# Editing a minibinder against a rice Dicer PAZ domain

The starting design is a helical minibinder of 80 residues that rests its first and third helices against the PAZ domain of endoribonuclease Dicer homolog 2a from rice (Oryza sativa subsp. japonica). All structures and binding outcomes here are computed, not measured in experiments.

Target: KDIDLLQTKDGPFCRCILKNSIVCTPHNNIFYVISGFLDLDANSCLPQHDGTVVTYKDYFKTRHGLTLTFENQPLLAGSKHVKVRNFLHNCYSKKEKEPGDRYSVELPPELCRIIM

Starting binder: SEKRRIAEIRGELIIMRNWYKREVKEQKKKDPKKYKKYLKLFKKAKKMLKRIDKGEASFDEIIKVNMNVKKEILKILFNN

The predicted pose of the binder on its target:
């Protein structure tokens, strides 16, 4: 049920089907539109606003009480700034949107549930 | 432009069609239920690709089929 297939076989296929999909993070009930994968994983560094640097694994454990188990899985590029209801209709419109240049969060796939 | 967007969707359908073709082969004896689901998706993508190449599909139809095929495979892989 999870996005485990994302780590293994067909990066281009997984990126294709996840582009413009909508996910939810059940722990905080926030919805995101996915633009793709990042070249980051749970062991990557996440600079904090106070100048300290932690890993994404540590951040989710400390801040949200969530233990990440698939540490080598690529993180998802998610965005909250797009109106979810109209996003899918507009993503194939004549307005051009560049992949990956307007994301706002880095999401561990294991924390996400595919909605659309 | 519409031509550019159709070319992008055509590329996405090709990626998906090729993936389904491989999965259909692998699942045929292994998991007959997955085999049937992937075969349906393969046929749907292949049919729309033929319609696009013949100029027989409107832009709206192309968008709807692409979105439907993506939604269906996401259900099978991630919410199932």

On the binder's first helix, Ile15, Met16, Trp19 and Tyr20 gather around target Phe13, while Arg22 forms a salt bridge with target Asp10. On its third helix, Lys70, Ile73 and Leu74 cover target Ile17. Both helices meet target Tyr92.

Step 1. With I15Y, predicted affinity falls. Binder Ile15 lies against target Phe13, and with tyrosine there the binder cannot be placed reliably. The larger, more polar ring may fit this nonpolar contact poorly, and isoleucine stays.

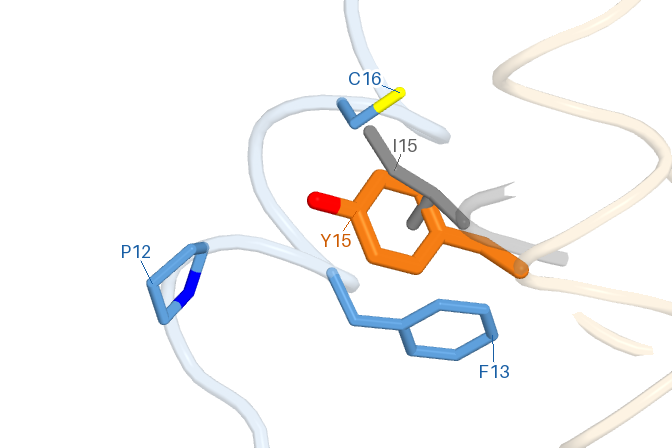
I15Y beside target Pro12, Phe13 and Cys16, with the old side chain in gray, the new one in orange and target residues in blue. Here and below, any dashes link polar atoms that lie close in one sampled model; the text follows the consensus of the predictions, so the two can differ.

Step 2. N79E leaves computed binding about the same. This loop residue near the binder's end trades a faint contact with target Lys1 and Arg113 for one with Asp2. The binder shifts, gaining contact with target Leu5, Pro12 and Leu18 but losing some with Tyr92. The edit is dropped.

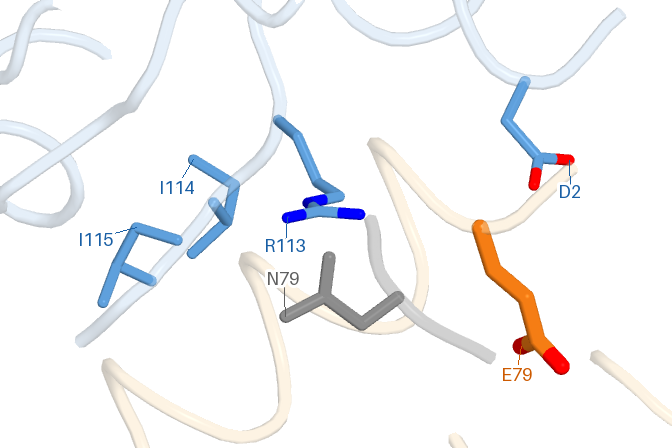
N79E near target Asp2, Arg113, Ile114 and Ile115.

Step 3. E2M makes little difference to predicted affinity and is set aside. At the start of the binder's first helix, neither side chain holds a lasting target contact. The binder does move, bringing its Trp19 onto target Leu5 and Lys9 while giving up some contacts with Tyr92.

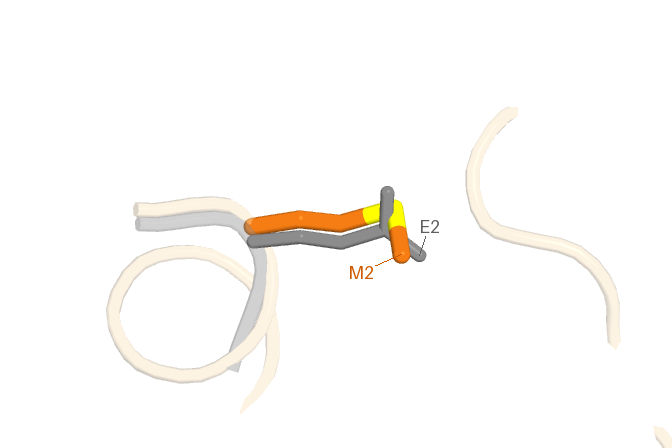
E2M, with the old binder overlaid on the new pose and no target residue close enough to draw.

Step 4. L74K is expected to enhance affinity. On the binder's third helix, leucine touches target Ile17 and Ile114. Lysine keeps the Ile17 contact, lies along target Met116, and hydrogen bonds to target Ser21 and the Met116 backbone. Its carbon chain probably does much of leucine's job while its amino group reaches polar partners. Despite a few contacts lost elsewhere, this becomes the best design so far.

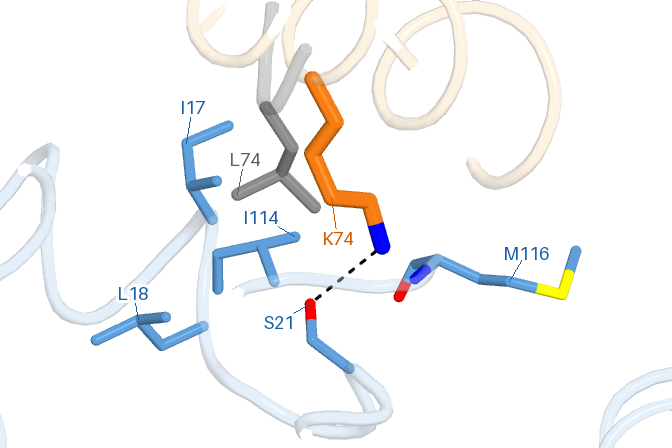
L74K among target Ile17, Ser21, Ile114 and Met116.

Step 5. After R5H, computed binding holds level. Arginine on the binder's first helix only grazes the target, whereas histidine sits against target Tyr92 and Ser93 and hydrogen bonds to the Ser93 backbone. The added contacts bring no clear benefit, so arginine remains.

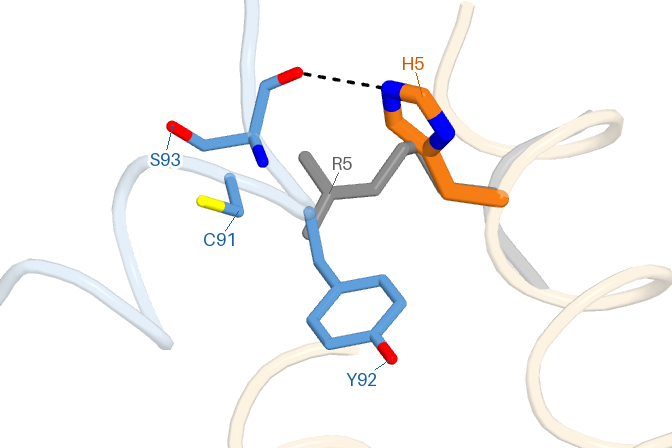
R5H near target Cys91, Tyr92 and Ser93, with the old binder overlaid on the new pose.

Step 6. With F59L+K74N, predicted affinity is probably lower. On the binder's third helix, Leu59 loses phenylalanine's contacts with target Ser93 and Lys94. Binder Asn74 touches target Ile114 but lacks lysine's hydrogen bonds, perhaps because it is too short. This step alone cannot separate the two losses, and neither edit is kept.

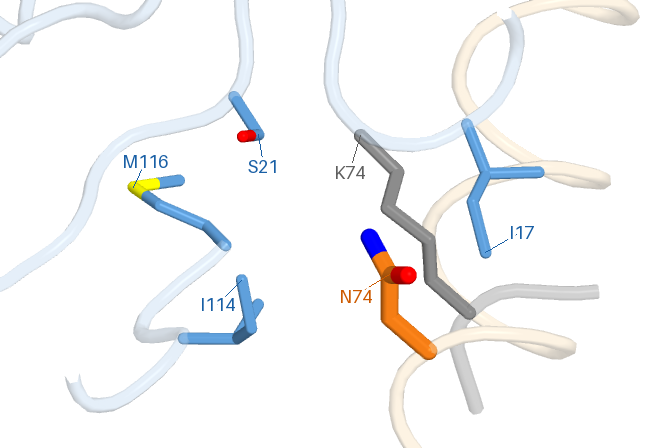
K74N with target Ile17, Ser21, Ile114 and Met116.

Step 7. E8Q+E12Y makes the modelled interface deteriorate sharply. Beforehand, binder Glu8 forms a salt bridge with target Lys19, and binder Glu12 rests on target Cys16. Afterwards, no dependable binding arrangement emerges. Lost negative charge on the first helix or the bulk of tyrosine could be responsible, and both glutamates stay.

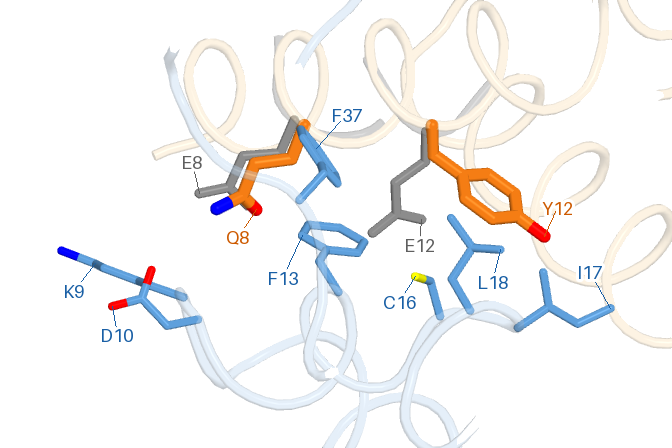
E8Q+E12Y with target residues including Phe13, Cys16 and Ile17, with the old binder overlaid on the new pose.

Step 8. Predicted affinity hardly moves with F59W. Tryptophan retains the contacts with target Ser93 and Lys94, and it also touches Tyr92 and hydrogen bonds to its backbone. Elsewhere, binder Met16 leaves target Ile17. There seems to be room for the larger ring, but it is not adopted.

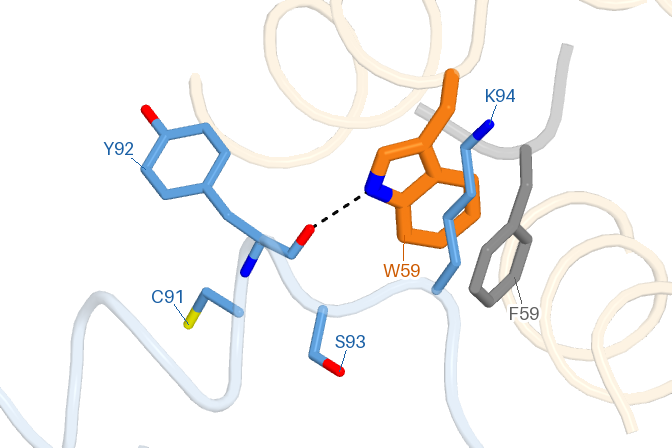
F59W beside target Cys91, Tyr92, Ser93 and Lys94.

Step 9. F59L alone leaves computed binding essentially unchanged and is not carried forward. Leucine still reaches target Lys94, though it lets go of Ser93. Binder position 59 thus appears tolerant of different sizes, which points to K74N as the likelier cause of the probable decline in step 6.

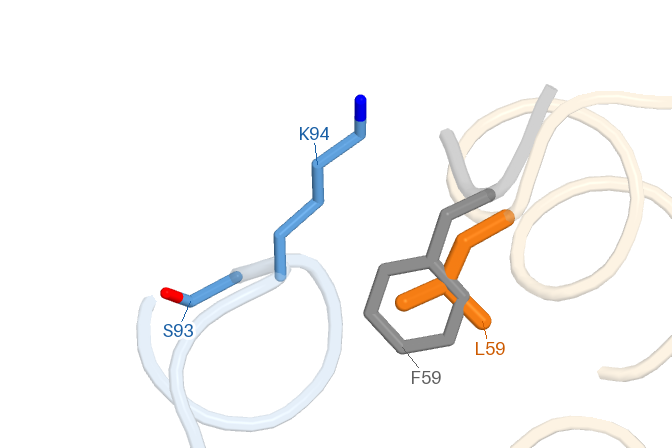
F59L beside target Ser93 and Lys94.

Step 10. With E12W, computed binding goes down steeply. The glutamate that lay against target Cys16 becomes a large double ring, and the binder's placement turns uncertain, so the edit is discarded. Together with step 7, this suggests that binder position 12 needs its acidic group, has little room for an aromatic ring, or both.

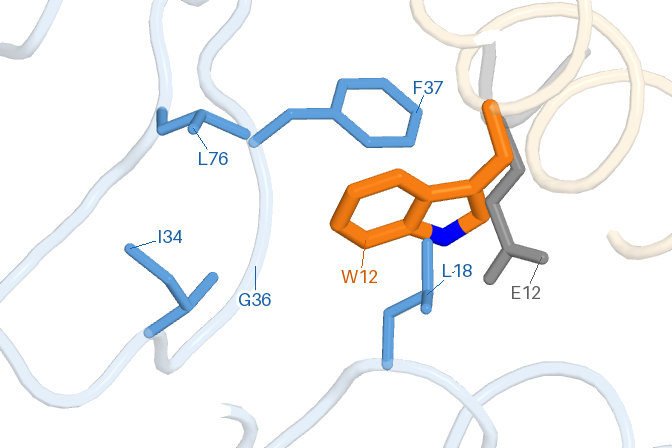
E12W with target Leu18, Ile34, Gly36, Phe37 and Leu76, with the old binder overlaid on the new pose.

Step 11. L77F+N80I gives about the same predicted affinity. Binder Phe77 extends leucine's contact with target Phe13 to Leu6 and Ile17. At the binder's tip, Ile80 replaces a hydrogen bond to the target Ile114 backbone with packing against that residue. Binder Met16 and Lys74 both lose target Ile17, which may offset the gains. The pair is left behind.

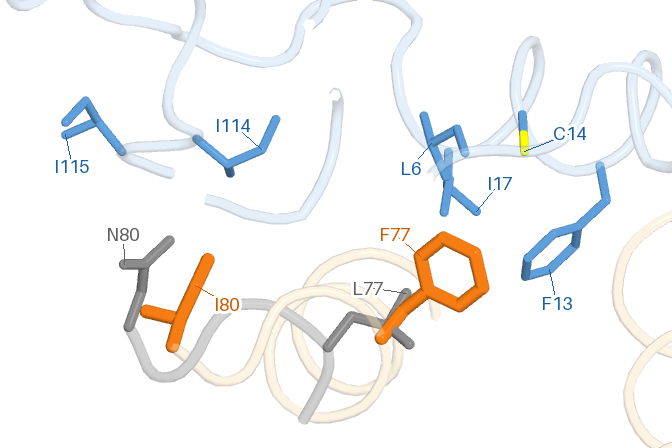
L77F+N80I near target Leu6, Phe13, Ile17 and Ile114.

Step 12. K70F+N80Y is expected to reduce affinity. Binder Phe70 lies against target Cys16 and Ile17 but cannot make lysine's hydrogen bond to the Cys16 backbone. Binder Tyr80 meets target Ile115 and Met116, giving up the bond to the Ile114 backbone, and the whole binder shifts. Step 11 tolerated losing the latter bond, so K70F is a plausible but unproven cause. Both edits are dropped.

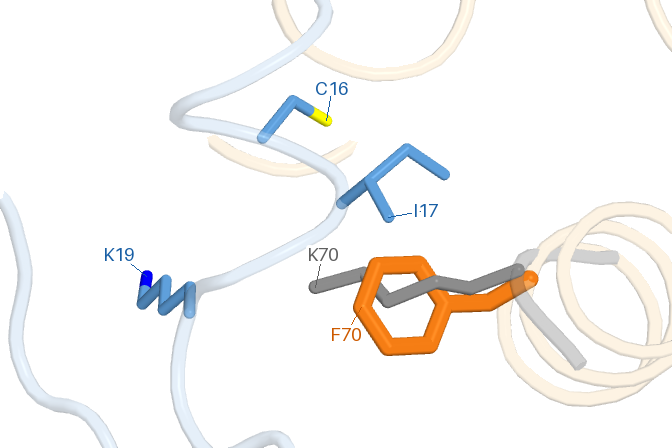
K70F beside target Cys16, Ile17 and Lys19.

Step 13. Computed binding stays roughly where it was with W19M+F59L. Binder Met19 touches target Phe13 as tryptophan did, while binder Leu59 has no lasting partner. The binder settles differently, with its Phe78 reaching target Ile3 and Ile17. A flexible nonpolar chain seems acceptable at position 19, though neither edit is retained.

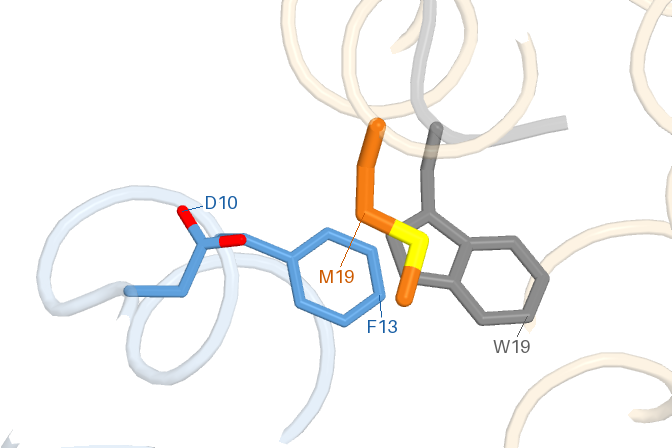
W19M near target Asp10 and Phe13.

Step 14. With Y20L, predicted affinity rises slightly. In this background, neither tyrosine nor leucine at this first-helix position keeps steady contact with the target. Binder Trp19 gains target Asp10, while other first-helix contacts with target Cys16 and Ile17 disappear. The contacts do not explain the small gain, but Y20L joins L74K in the best design so far.

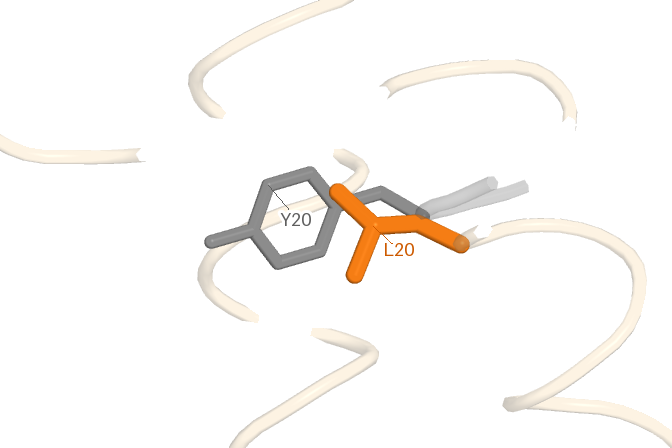
Y20L, with no target residue near enough to show.

Step 15. M67F has no clear effect on predicted affinity. Methionine on the binder's third helix rests on target Tyr92, whereas phenylalanine meets target Phe87, Leu88 and Met116. This looks like an even exchange of nonpolar contacts, and the edit is not taken up.

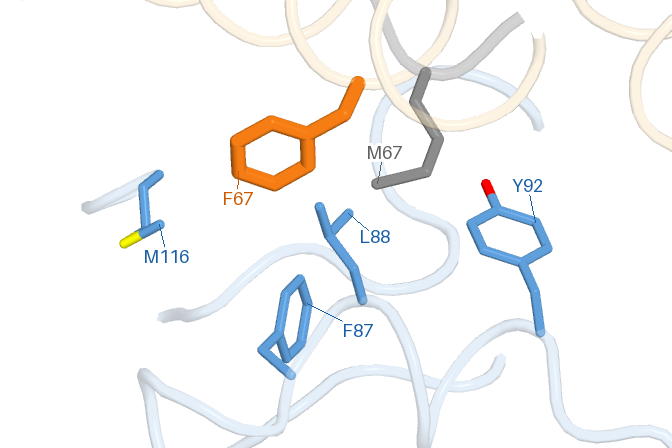
M67F among target Phe87, Leu88, Tyr92 and Met116.

Step 16. Under W19V, computed binding goes down. Valine keeps tryptophan's contact with target Phe13 but misses Asp10, and farther away, binder Ile63 and Met67 lose target Tyr92. Compared with tryptophan or methionine, short, branched valine may cover Phe13 less fully and support the helix less well. The edit is rejected.

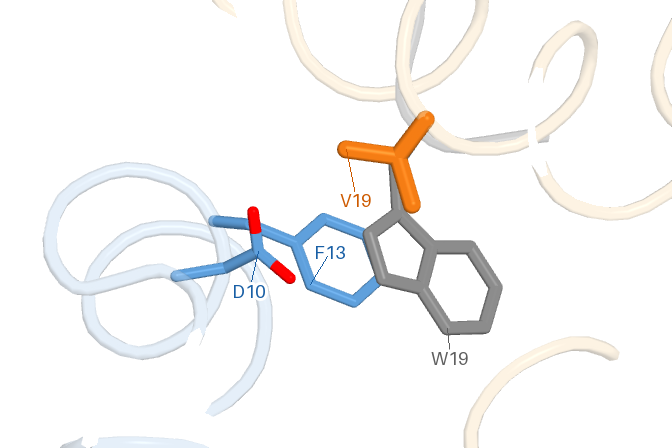
W19V near target Asp10 and Phe13.

Step 17. With W19Y+M67I, the modelled interface improves. Binder Tyr19 keeps a ring on target Phe13 without touching Asp10, so that contact appears dispensable. Binder Ile67 holds methionine's contact with target Tyr92 and adds Leu88 and His89. Binder Ile9 also meets target Tyr92, although the salt bridge from binder Glu8 to target Lys19 is lost. Fuller packing around Tyr92 may help, but neither edit is tested alone. Both are kept.

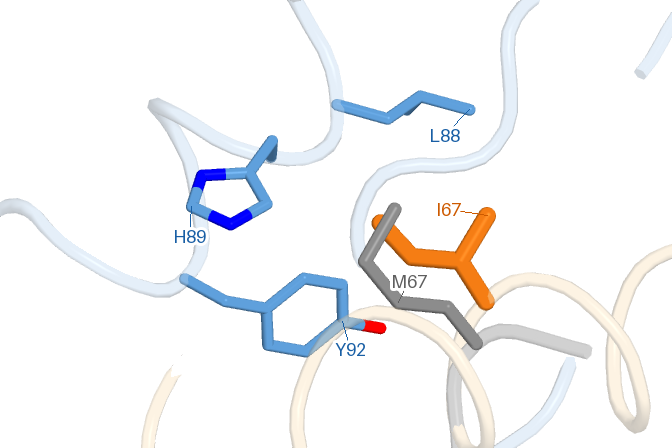
M67I beside target Leu88, His89 and Tyr92.

The best design overall carries W19Y+Y20L+M67I+L74K. Its predicted affinity is far higher than that of the starting design, and its interface is modelled with moderate confidence.

Final binder: SEKRRIAEIRGELIIMRNYLKREVKEQKKKDPKKYKKYLKLFKKAKKMLKRIDKGEASFDEIIKVNINVKKEIKKILFNN

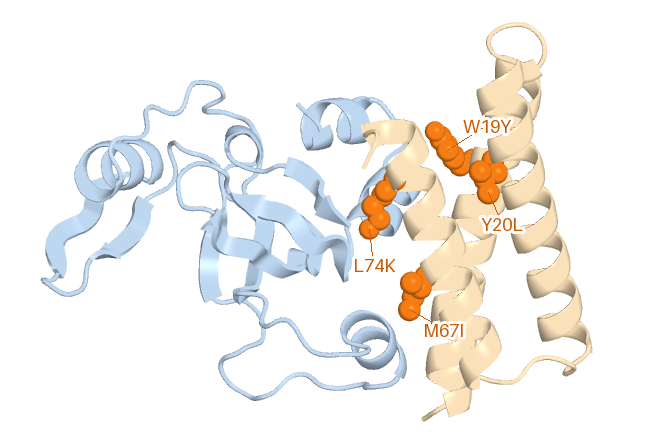
The final complex, with the target in pale blue, the binder in pale orange and the side chains changed by W19Y+Y20L+M67I+L74K as orange spheres.

Against this target, the predictions favor nonpolar cover over two patches. Binder Ile15, Met16, Tyr19, Ile73 and Leu77 cover the patch around target Phe13, Cys16 and Ile17, with position 19 suited to an aromatic or long side chain. Binder Ile9, Ile63 and Ile67 cover the patch around target Tyr92.

The predictions also favor polar groups that reach partners beside this packing. The clearest case is a long hydrogen bond donor at binder position 74, where lysine meets target Ser21 and the Met116 backbone. In the final model, binder Glu12, Asn66 and Lys70 hydrogen bond to target Tyr92, Lys70 also holds the target Cys16 backbone, and binder Arg22 pairs with target Asp10.

On the binder, the predictions argue against bulky aromatics at position 12, tyrosine at 15 and valine at 19, and less firmly against asparagine at 74 or phenylalanine at 70. Extra contacts from positions 5 and 59 bring no clear gain in predicted affinity, so touching more of the target is not enough by itself.